Q: The target is a rhodanese from Flavobacteriaceae, with this sequence: MIDSTLQKTVPFITSIDLKESYTDYIILDTRELEEYETSHLENATHIGYNTFKYRNLRKVISTKKPIVVYCTIGFRSEKIGEKLLKKGYTVYNLYGGILQWKNDNNTVLDNTNTITNKVHCFDNTWSKWLVNGDKLYAKRVK

The starting design is a minibinder of 65 residues: QSAREMAMEHLQEIYRYHADNPNLSPEVKSAIMDYMSAFDRAERSGNYDRREFERLFRAFKRAIQ

Co-folded model of the target and the binder:
Amino acid sequence: MIDSTLQKTVPFITSIDLKESYTDYIILDTRELEEYETSHLENATHIGYNTFKYRNLRKVISTKKPIVVYCTIGFRSEKIGEKLLKKGYTVYNLYGGILQWKNDNNTVLDNTNTITNKVHCFDNTWSKWLVNGDKLYAKRVK
Amino acid sequence: QSAREMAMEHLQEIYRYHADNPNLSPEVKSAIMDYMSAFDRAERSGNYDRREFERLFRAFKRAIQ
Repeated sequence: MIDSTLQKTVPFITSIDLKESYTDYIILDTRELEEYETSHLENATHIGYNTFKYRNLRKVISTKKPIVVYCTIGFRSEKIGEKLLKKGYTVYNLYGGILQWKNDNNTVLDNTNTITNKVHCFDNTWSKWLVNGDKLYAKRVK
Repeated sequence: QSAREMAMEHLQEIYRYHADNPNLSPEVKSAIMDYMSAFDRAERSGNYDRREFERLFRAFKRAIQ
């Protein structure tokens, strides 16, 4: 019996499982450019959320290699991942996003490809989730 | 179905809800954080408590009603 609940959302991959087979995946960062430039997963391609365009992405992805999408926690990447699933790709959503990735002591790189401890936390609610790293927040009203 | 597999399915439903509802009430955010905290503890310990995940998921479902 096919479990229909498996067809409602993008399946997860945990940071532990991703780390074990890292090079098997195409990694897509679905955050805004400033968030990506603060820090991102090694070899992640920035595709954005508000600026996402499938036409530009299809040049760098393939149905033969599974895709991992991520964002801060995983909510924006769920939306992008669903679009990619509809196009026939094999897609996983990184559980807990870059915040959980850092909490699990994994490496992130800044815009110069240098290891950094800085992580853009999006807002104060989700920043509480980061327990291993230096928090950066969205800019406040002056 | 293992407790871990059930928890992953709960988290998939939670993530889909948030993706479809970007303006979460504090109650819903708290329920999500409670679930994620419990799952994180289970991943670190290797101990997955099915009853706890079921309780936390019911709390989430009540919060979004």

What is the site on the target like?

A: It spans loops, helices and a little strand. Near the target's N terminus are Leu6, Lys8 and a loop running from Thr9 to Phe12. Ile73, Phe75 and Tyr95 offer largely nonpolar surface, as do Trp126 and Trp129, while Glu78, Lys79 and Glu82 form a charged helical stretch. All the structures and outcomes here are computed predictions about the interface, not measurements.

Q: What does Met33Phe do in the binder's second helix?

A: It performs about the same as the starting design in silico. Neither can be placed on the target with confidence, so there are no contacts to compare, and the starting design is kept.

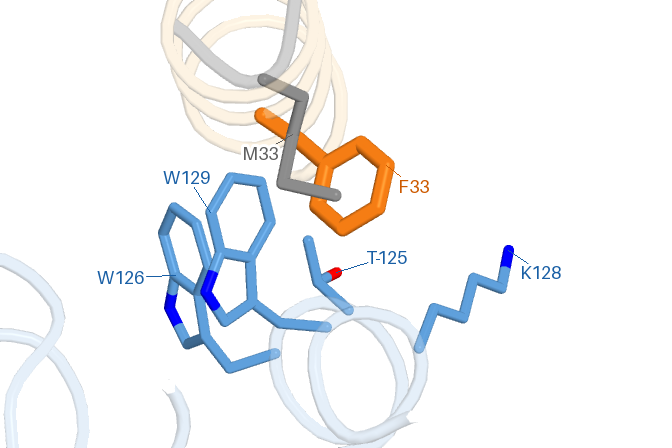
Binder substitution Met33Phe, with the old side chain in gray, the new one in orange, and target Thr125, Trp126, Lys128 and Trp129 in blue. Dashes in these pictures mark polar contacts in a single prediction; the text goes by what most predictions agree on, which may be fewer bonds.

Q: What about Leu11Arg + Ala19Gly, in the first helix?

A: This variant is a poorer predicted binder than the start. Its placement is uncertain too. Glycine tends to destabilize helices, which might contribute, but the two substitutions cannot be separated.

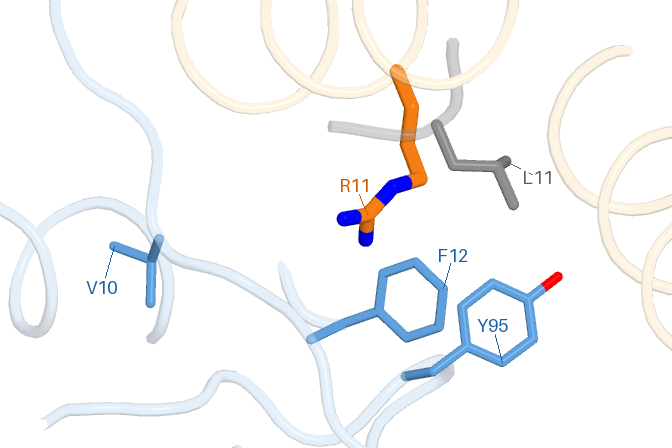
Binder substitution Leu11Arg, shown with target Val10, Phe12 and Tyr95.

Q: And Glu9Asp + Asp20Glu?

A: Predicted binding is essentially unchanged. Both first-helix positions keep their negative charge, one side chain shortening and the other lengthening, and no reliable binding arrangement emerges.

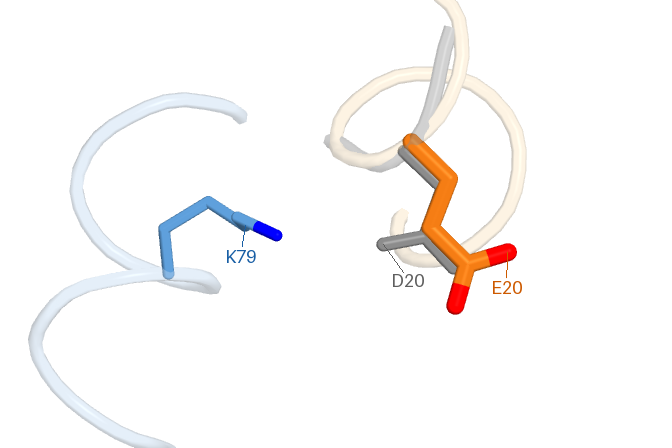
Binder substitution Asp20Glu, shown with target Lys79.

Q: How does Met33Tyr fare?

A: It is level with the start in silico. Like phenylalanine, tyrosine at this position leaves it unclear where the binder sits.

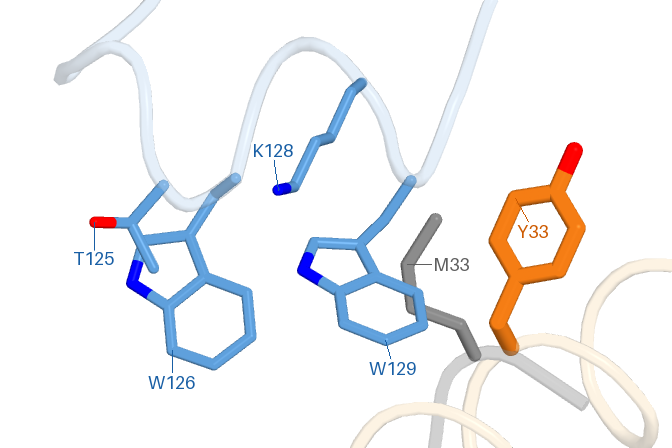
Binder substitution Met33Tyr, with target Thr125, Trp126, Lys128 and Trp129.

Q: What happens with Tyr15Ala + Arg16Phe?

A: The variant underperforms the start in silico. The first helix loses an aromatic ring at one position and trades a positive charge for a ring at the next. Without a trustworthy pose, contacts cannot explain the decline.

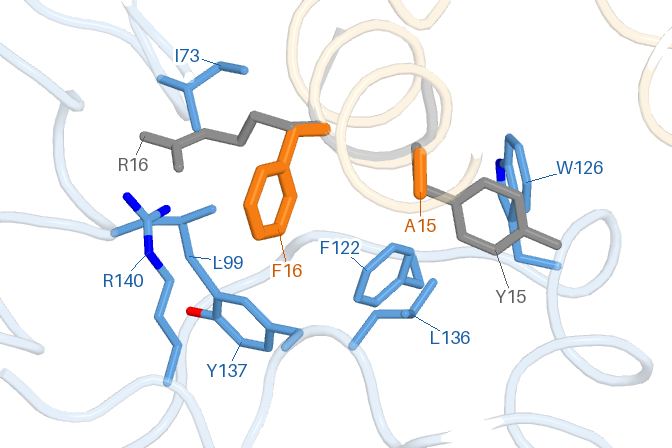
Tyr15Ala + Arg16Phe, with the old binder laid onto the new pose and target residues including Ile73, Phe122 and Trp126.

Q: What about Arg4Asn + Ala19Tyr?

A: It is expected to be a weaker binder than the start, which remains the best design so far. The first helix loses a charge and gains bulk, but the complex is too uncertain to show which matters.

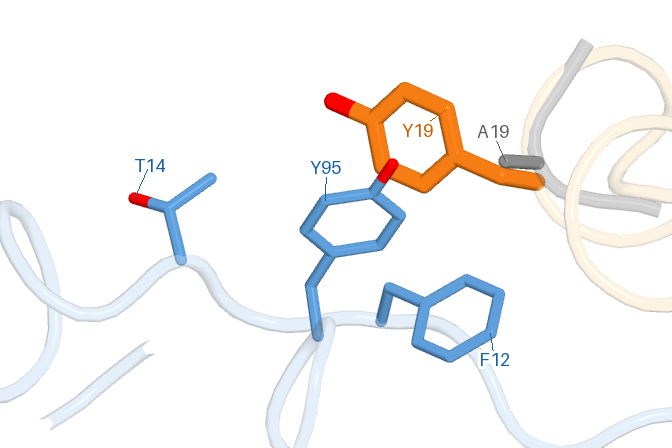
Ala19Tyr, with the old binder laid onto the new pose and target Phe12, Thr14 and Tyr95.

Q: How does Gln12Arg + Asp20His compare?

A: It outperforms the start by a wide margin in silico and becomes the best design so far. The binder now has a well-defined pose, with both new first-helix residues at the interface. Its Arg12 hydrogen bonds to the backbone of target Leu6 and Thr9 and to the Thr9 side chain, while lying against target Thr9, Pro11 and Phe12. Its His20 rests against target Lys79 and hydrogen bonds to target Glu82.

Arginine plausibly suits this loop because it has a long stem for packing and a tip rich in hydrogen-bond donors. Histidine can donate to a glutamate that aspartate would tend to repel. This variant alone cannot divide the credit, and both substitutions are carried forward.

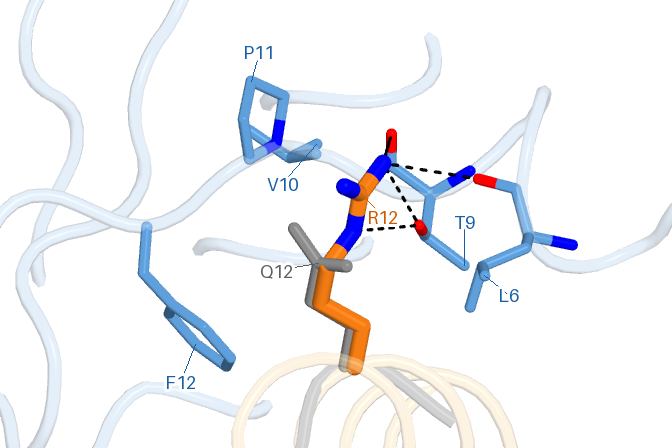
Binder substitution Gln12Arg, with target Leu6 and the loop from Thr9 to Phe12.

Q: On that design, what does His20Gln do?

A: It gives a far poorer predicted binder. The binder's Gln20 makes no lasting contact with the target, so the packing against target Lys79 and the hydrogen bond to Glu82 disappear. A new salt bridge between binder Lys29 and target Asp123 does not make up the difference. Glutamine can also form hydrogen bonds, which suggests that the shape of the histidine ring matters.

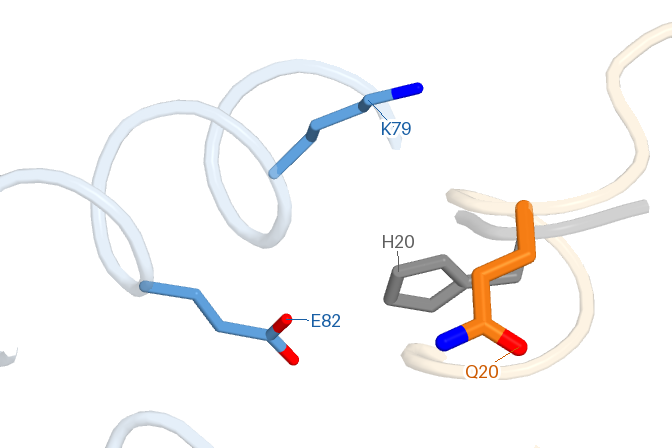
Binder substitution His20Gln, with target Lys79 and Glu82.

Q: And Arg12Lys?

A: This variant underperforms heavily in silico. The binder can no longer be placed reliably, even though the positive charge and its His20 remain. Charge alone therefore seems insufficient at position 12. Lysine lacks the broad, flat guanidinium group that probably lets arginine engage target Leu6 and Thr9 together.

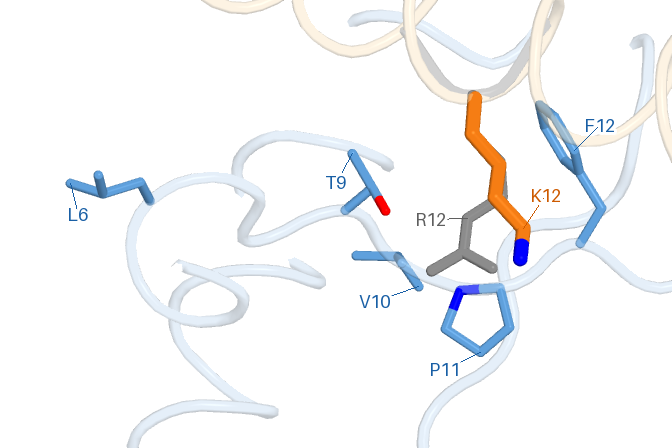
Binder substitution Arg12Lys, with target Leu6, Thr9, Pro11 and Phe12.

Q: What comes of Glu9Leu + Met36Tyr?

A: A much weaker binder is expected. In the binder's first helix, Leu9 keeps the contact with target Leu6 and adds Ile2. In its second, Tyr36 still meets target Ile73, Trp126 and Trp129 but loses the contact methionine makes with Tyr95. Binder His18 also picks up target Trp126. Flexible methionine may fit among these rings better than rigid tyrosine, though either substitution could be responsible.

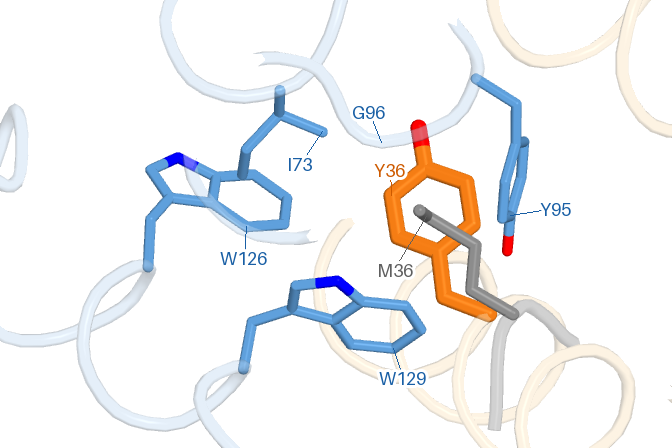
Binder substitution Met36Tyr, with target Ile73, Tyr95, Trp126 and Trp129.

Q: What about Phe39His, further along the second helix?

A: It is a far poorer predicted binder than the best design so far. Like phenylalanine, the histidine sits against target Tyr95, and it adds a hydrogen bond to that residue. Elsewhere, binder Arg12 loses its contact with target Pro11. One reading is that this spot favors a nonpolar ring, and the hydrogen bond does not repay the cost of taking a polar one out of water.

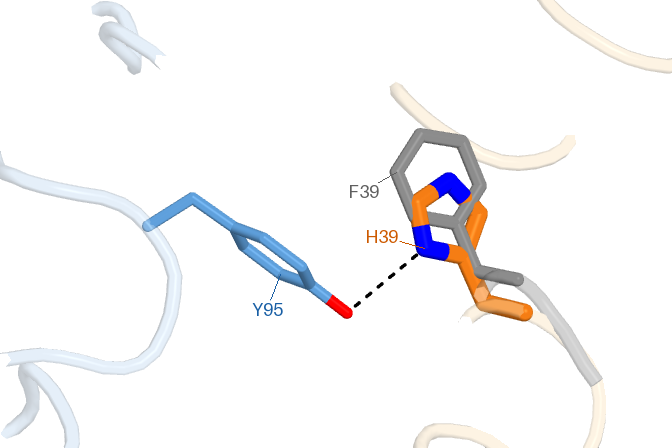
Binder substitution Phe39His, with target Tyr95.

Q: How does Arg12Asn do?

A: In silico, it underperforms by a large margin. Asparagine still touches target Thr9 and Phe12, but arginine's hydrogen bonds and its contact with target Pro11 are gone, probably because the new side chain is too short. Binder Glu9 also parts from target Leu6, and binder Met36 from target Trp126.

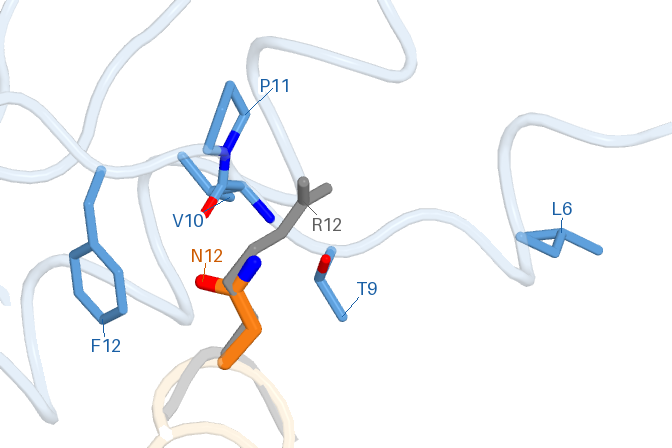
Binder substitution Arg12Asn, with target Leu6 and Thr9 through Phe12.

Q: And Arg12Leu + Lys29Glu?

A: This pair is expected to make a much weaker binder. The binder's Leu12 packs against target Thr9 and Phe12, but its side chain cannot hydrogen bond. In the second helix, Glu29 packs and hydrogen bonds with target Thr125, which lysine only grazes. Meanwhile binder Glu9 loses target Leu6, and binder Arg16 loses both its contact with target Thr9 and its salt bridge to Glu82. The single substitutions at position 12 suggest that removing arginine is enough to explain the drop, leaving the effect of Lys29Glu unknown.

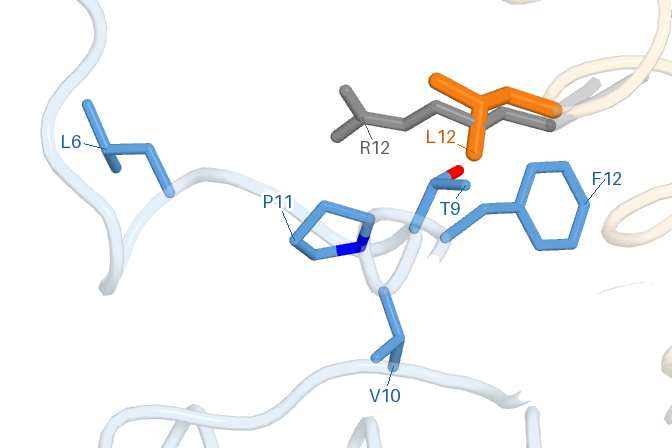
Binder substitution Arg12Leu, with target Leu6, Thr9, Pro11 and Phe12.

Q: What does Glu9Ala + Arg12Ser give?

A: It gives a much poorer predicted binder. The binder's Ala9 does not hold the contact with target Leu6, and its Ser12 only brushes target Thr9, Val10, Phe12 and Glu78. Binder His20 also comes away from target Lys79. Both new side chains appear to lack reach, although their effects are not separated here.

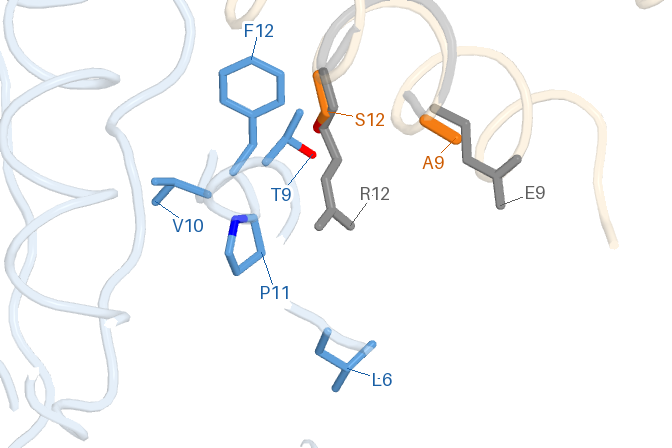
Binder substitutions Glu9Ala + Arg12Ser, with target Leu6 and Thr9 through Phe12.

Q: What happens with Tyr15Phe, in the first helix?

A: The variant is expected to be a much stronger binder, and it becomes the best design so far. The old tyrosine lies against target Phe12, Gly74, Phe75 and Tyr95 and hydrogen bonds to the backbone of Ile73 and Gly96. Phenylalanine gives up those bonds, keeps the packing and extends it to target Ile73. Binder Arg16 also gains a hydrogen bond to the backbone of target Lys8. Without the hydroxyl, the ring may settle more comfortably into this largely nonpolar pocket.

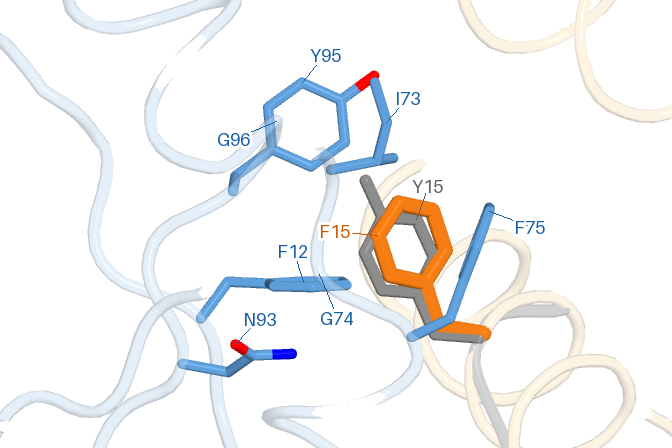
Binder substitution Tyr15Phe, with target residues including Phe12, Ile73, Phe75 and Tyr95.

Q: With that carried forward, what does Glu9Arg do?

A: It sharply underperforms in silico. In the best design so far, binder Glu9 has no persistent target contact, whereas arginine reaches target Leu6. However, binder Glu13 now lies close to the similarly charged target Asp3, and binder Arg16 loses its bond to the target's Lys8 backbone. These shifts might contribute, as might the charge reversal itself.

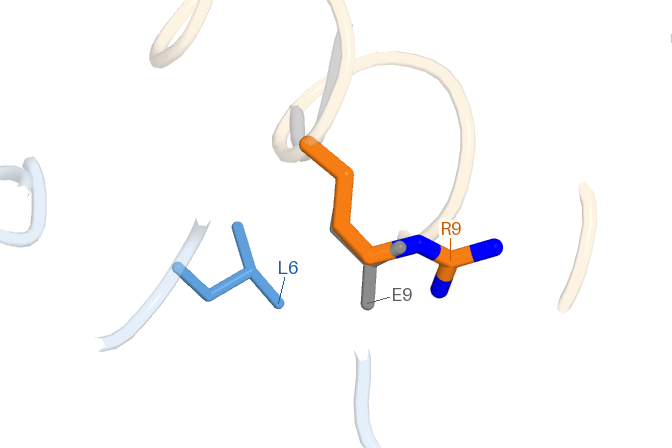
Binder substitution Glu9Arg, with target Leu6.

Q: How does Met33Phe fare on this background?

A: It is about as good a predicted binder as the best design so far, and it is not kept. Methionine touches target Trp126, while phenylalanine also reaches Lys128 and Trp129. Here too, binder Glu13 approaches target Asp3 and binder Arg16 loses its bond to target Lys8. The wider packing may offset those changes, or they may matter little, in which case contacts leave the Glu9Arg result unexplained.

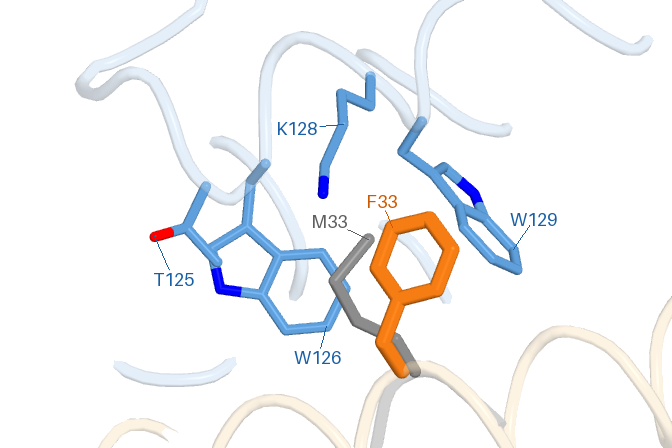
Binder substitution Met33Phe, with target Thr125, Trp126, Lys128 and Trp129.

Q: And Phe15Tyr + His18Ala?

A: The variant roughly ties in silico, so the best design so far stands. Binder Tyr15 regains its hydrogen bonds to the backbone of target Ile73 and Gly96, and Ala18, a helical turn away, touches target Phe75 as histidine does. Binder Leu24 gains contact with target Phe75, and binder Lys29 meets target Trp126 and forms a salt bridge with Asp123. Lost are the packing of binder Arg12 against target Thr9, that of binder Met36 against target Trp126, and the bond from binder Arg16 to target Lys8.

Since restoring tyrosine alone would undo a large gain, His18Ala appears to compensate. The advantage of phenylalanine thus seems to depend on its neighbors.

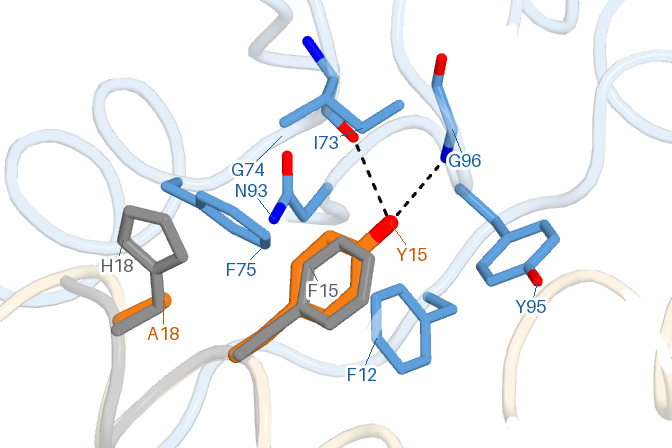
Binder substitutions Phe15Tyr + His18Ala, with target residues including Ile73, Phe75, Tyr95 and Gly96.

Q: Which design is best overall?

A: The one carrying Gln12Arg + Tyr15Phe + Asp20His. It has a confidently modelled interface and is a far better predicted binder than the start. Its sequence is: QSAREMAMEHLREIFRYHAHNPNLSPEVKSAIMDYMSAFDRAERSGNYDRREFERLFRAFKRAIQ

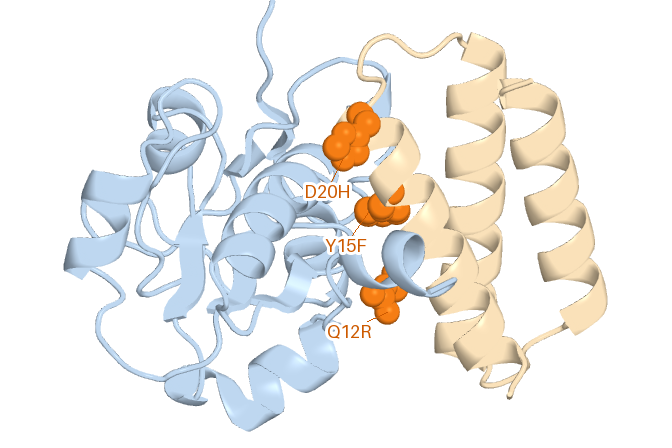
The whole final complex, with the target in pale blue, the binder in pale orange and the side chains of Gln12Arg + Tyr15Phe + Asp20His as orange spheres.

Q: What does this target want from a binder?

A: The predictions favor a nonpolar center flanked by specific polar contacts. On the binder's first helix, that means arginine at position 12 to hydrogen bond with target Leu6 and Thr9, and histidine at 20 against target Lys79 and Glu82. Between them, phenylalanine at 15 suits the pocket around target Phe12, Ile73, Phe75 and Tyr95, with tyrosine comparable when position 18 is alanine. Binder Arg16 links to target Lys8 and Glu82, though no variant isolates its contribution.

On the second helix, the predictions favor phenylalanine at 39 against target Tyr95 and, less certainly, methionine at 36 beside target Trp126 and Trp129. Position 33 accepts methionine or phenylalanine.

They disfavor replacing binder Arg12, even with lysine, and placing glutamine at 20, histidine at 39 or arginine at 9. An added hydrogen bond or contact does not by itself make a better predicted binder, so each side chain is best judged together with what changes across the rest of the interface.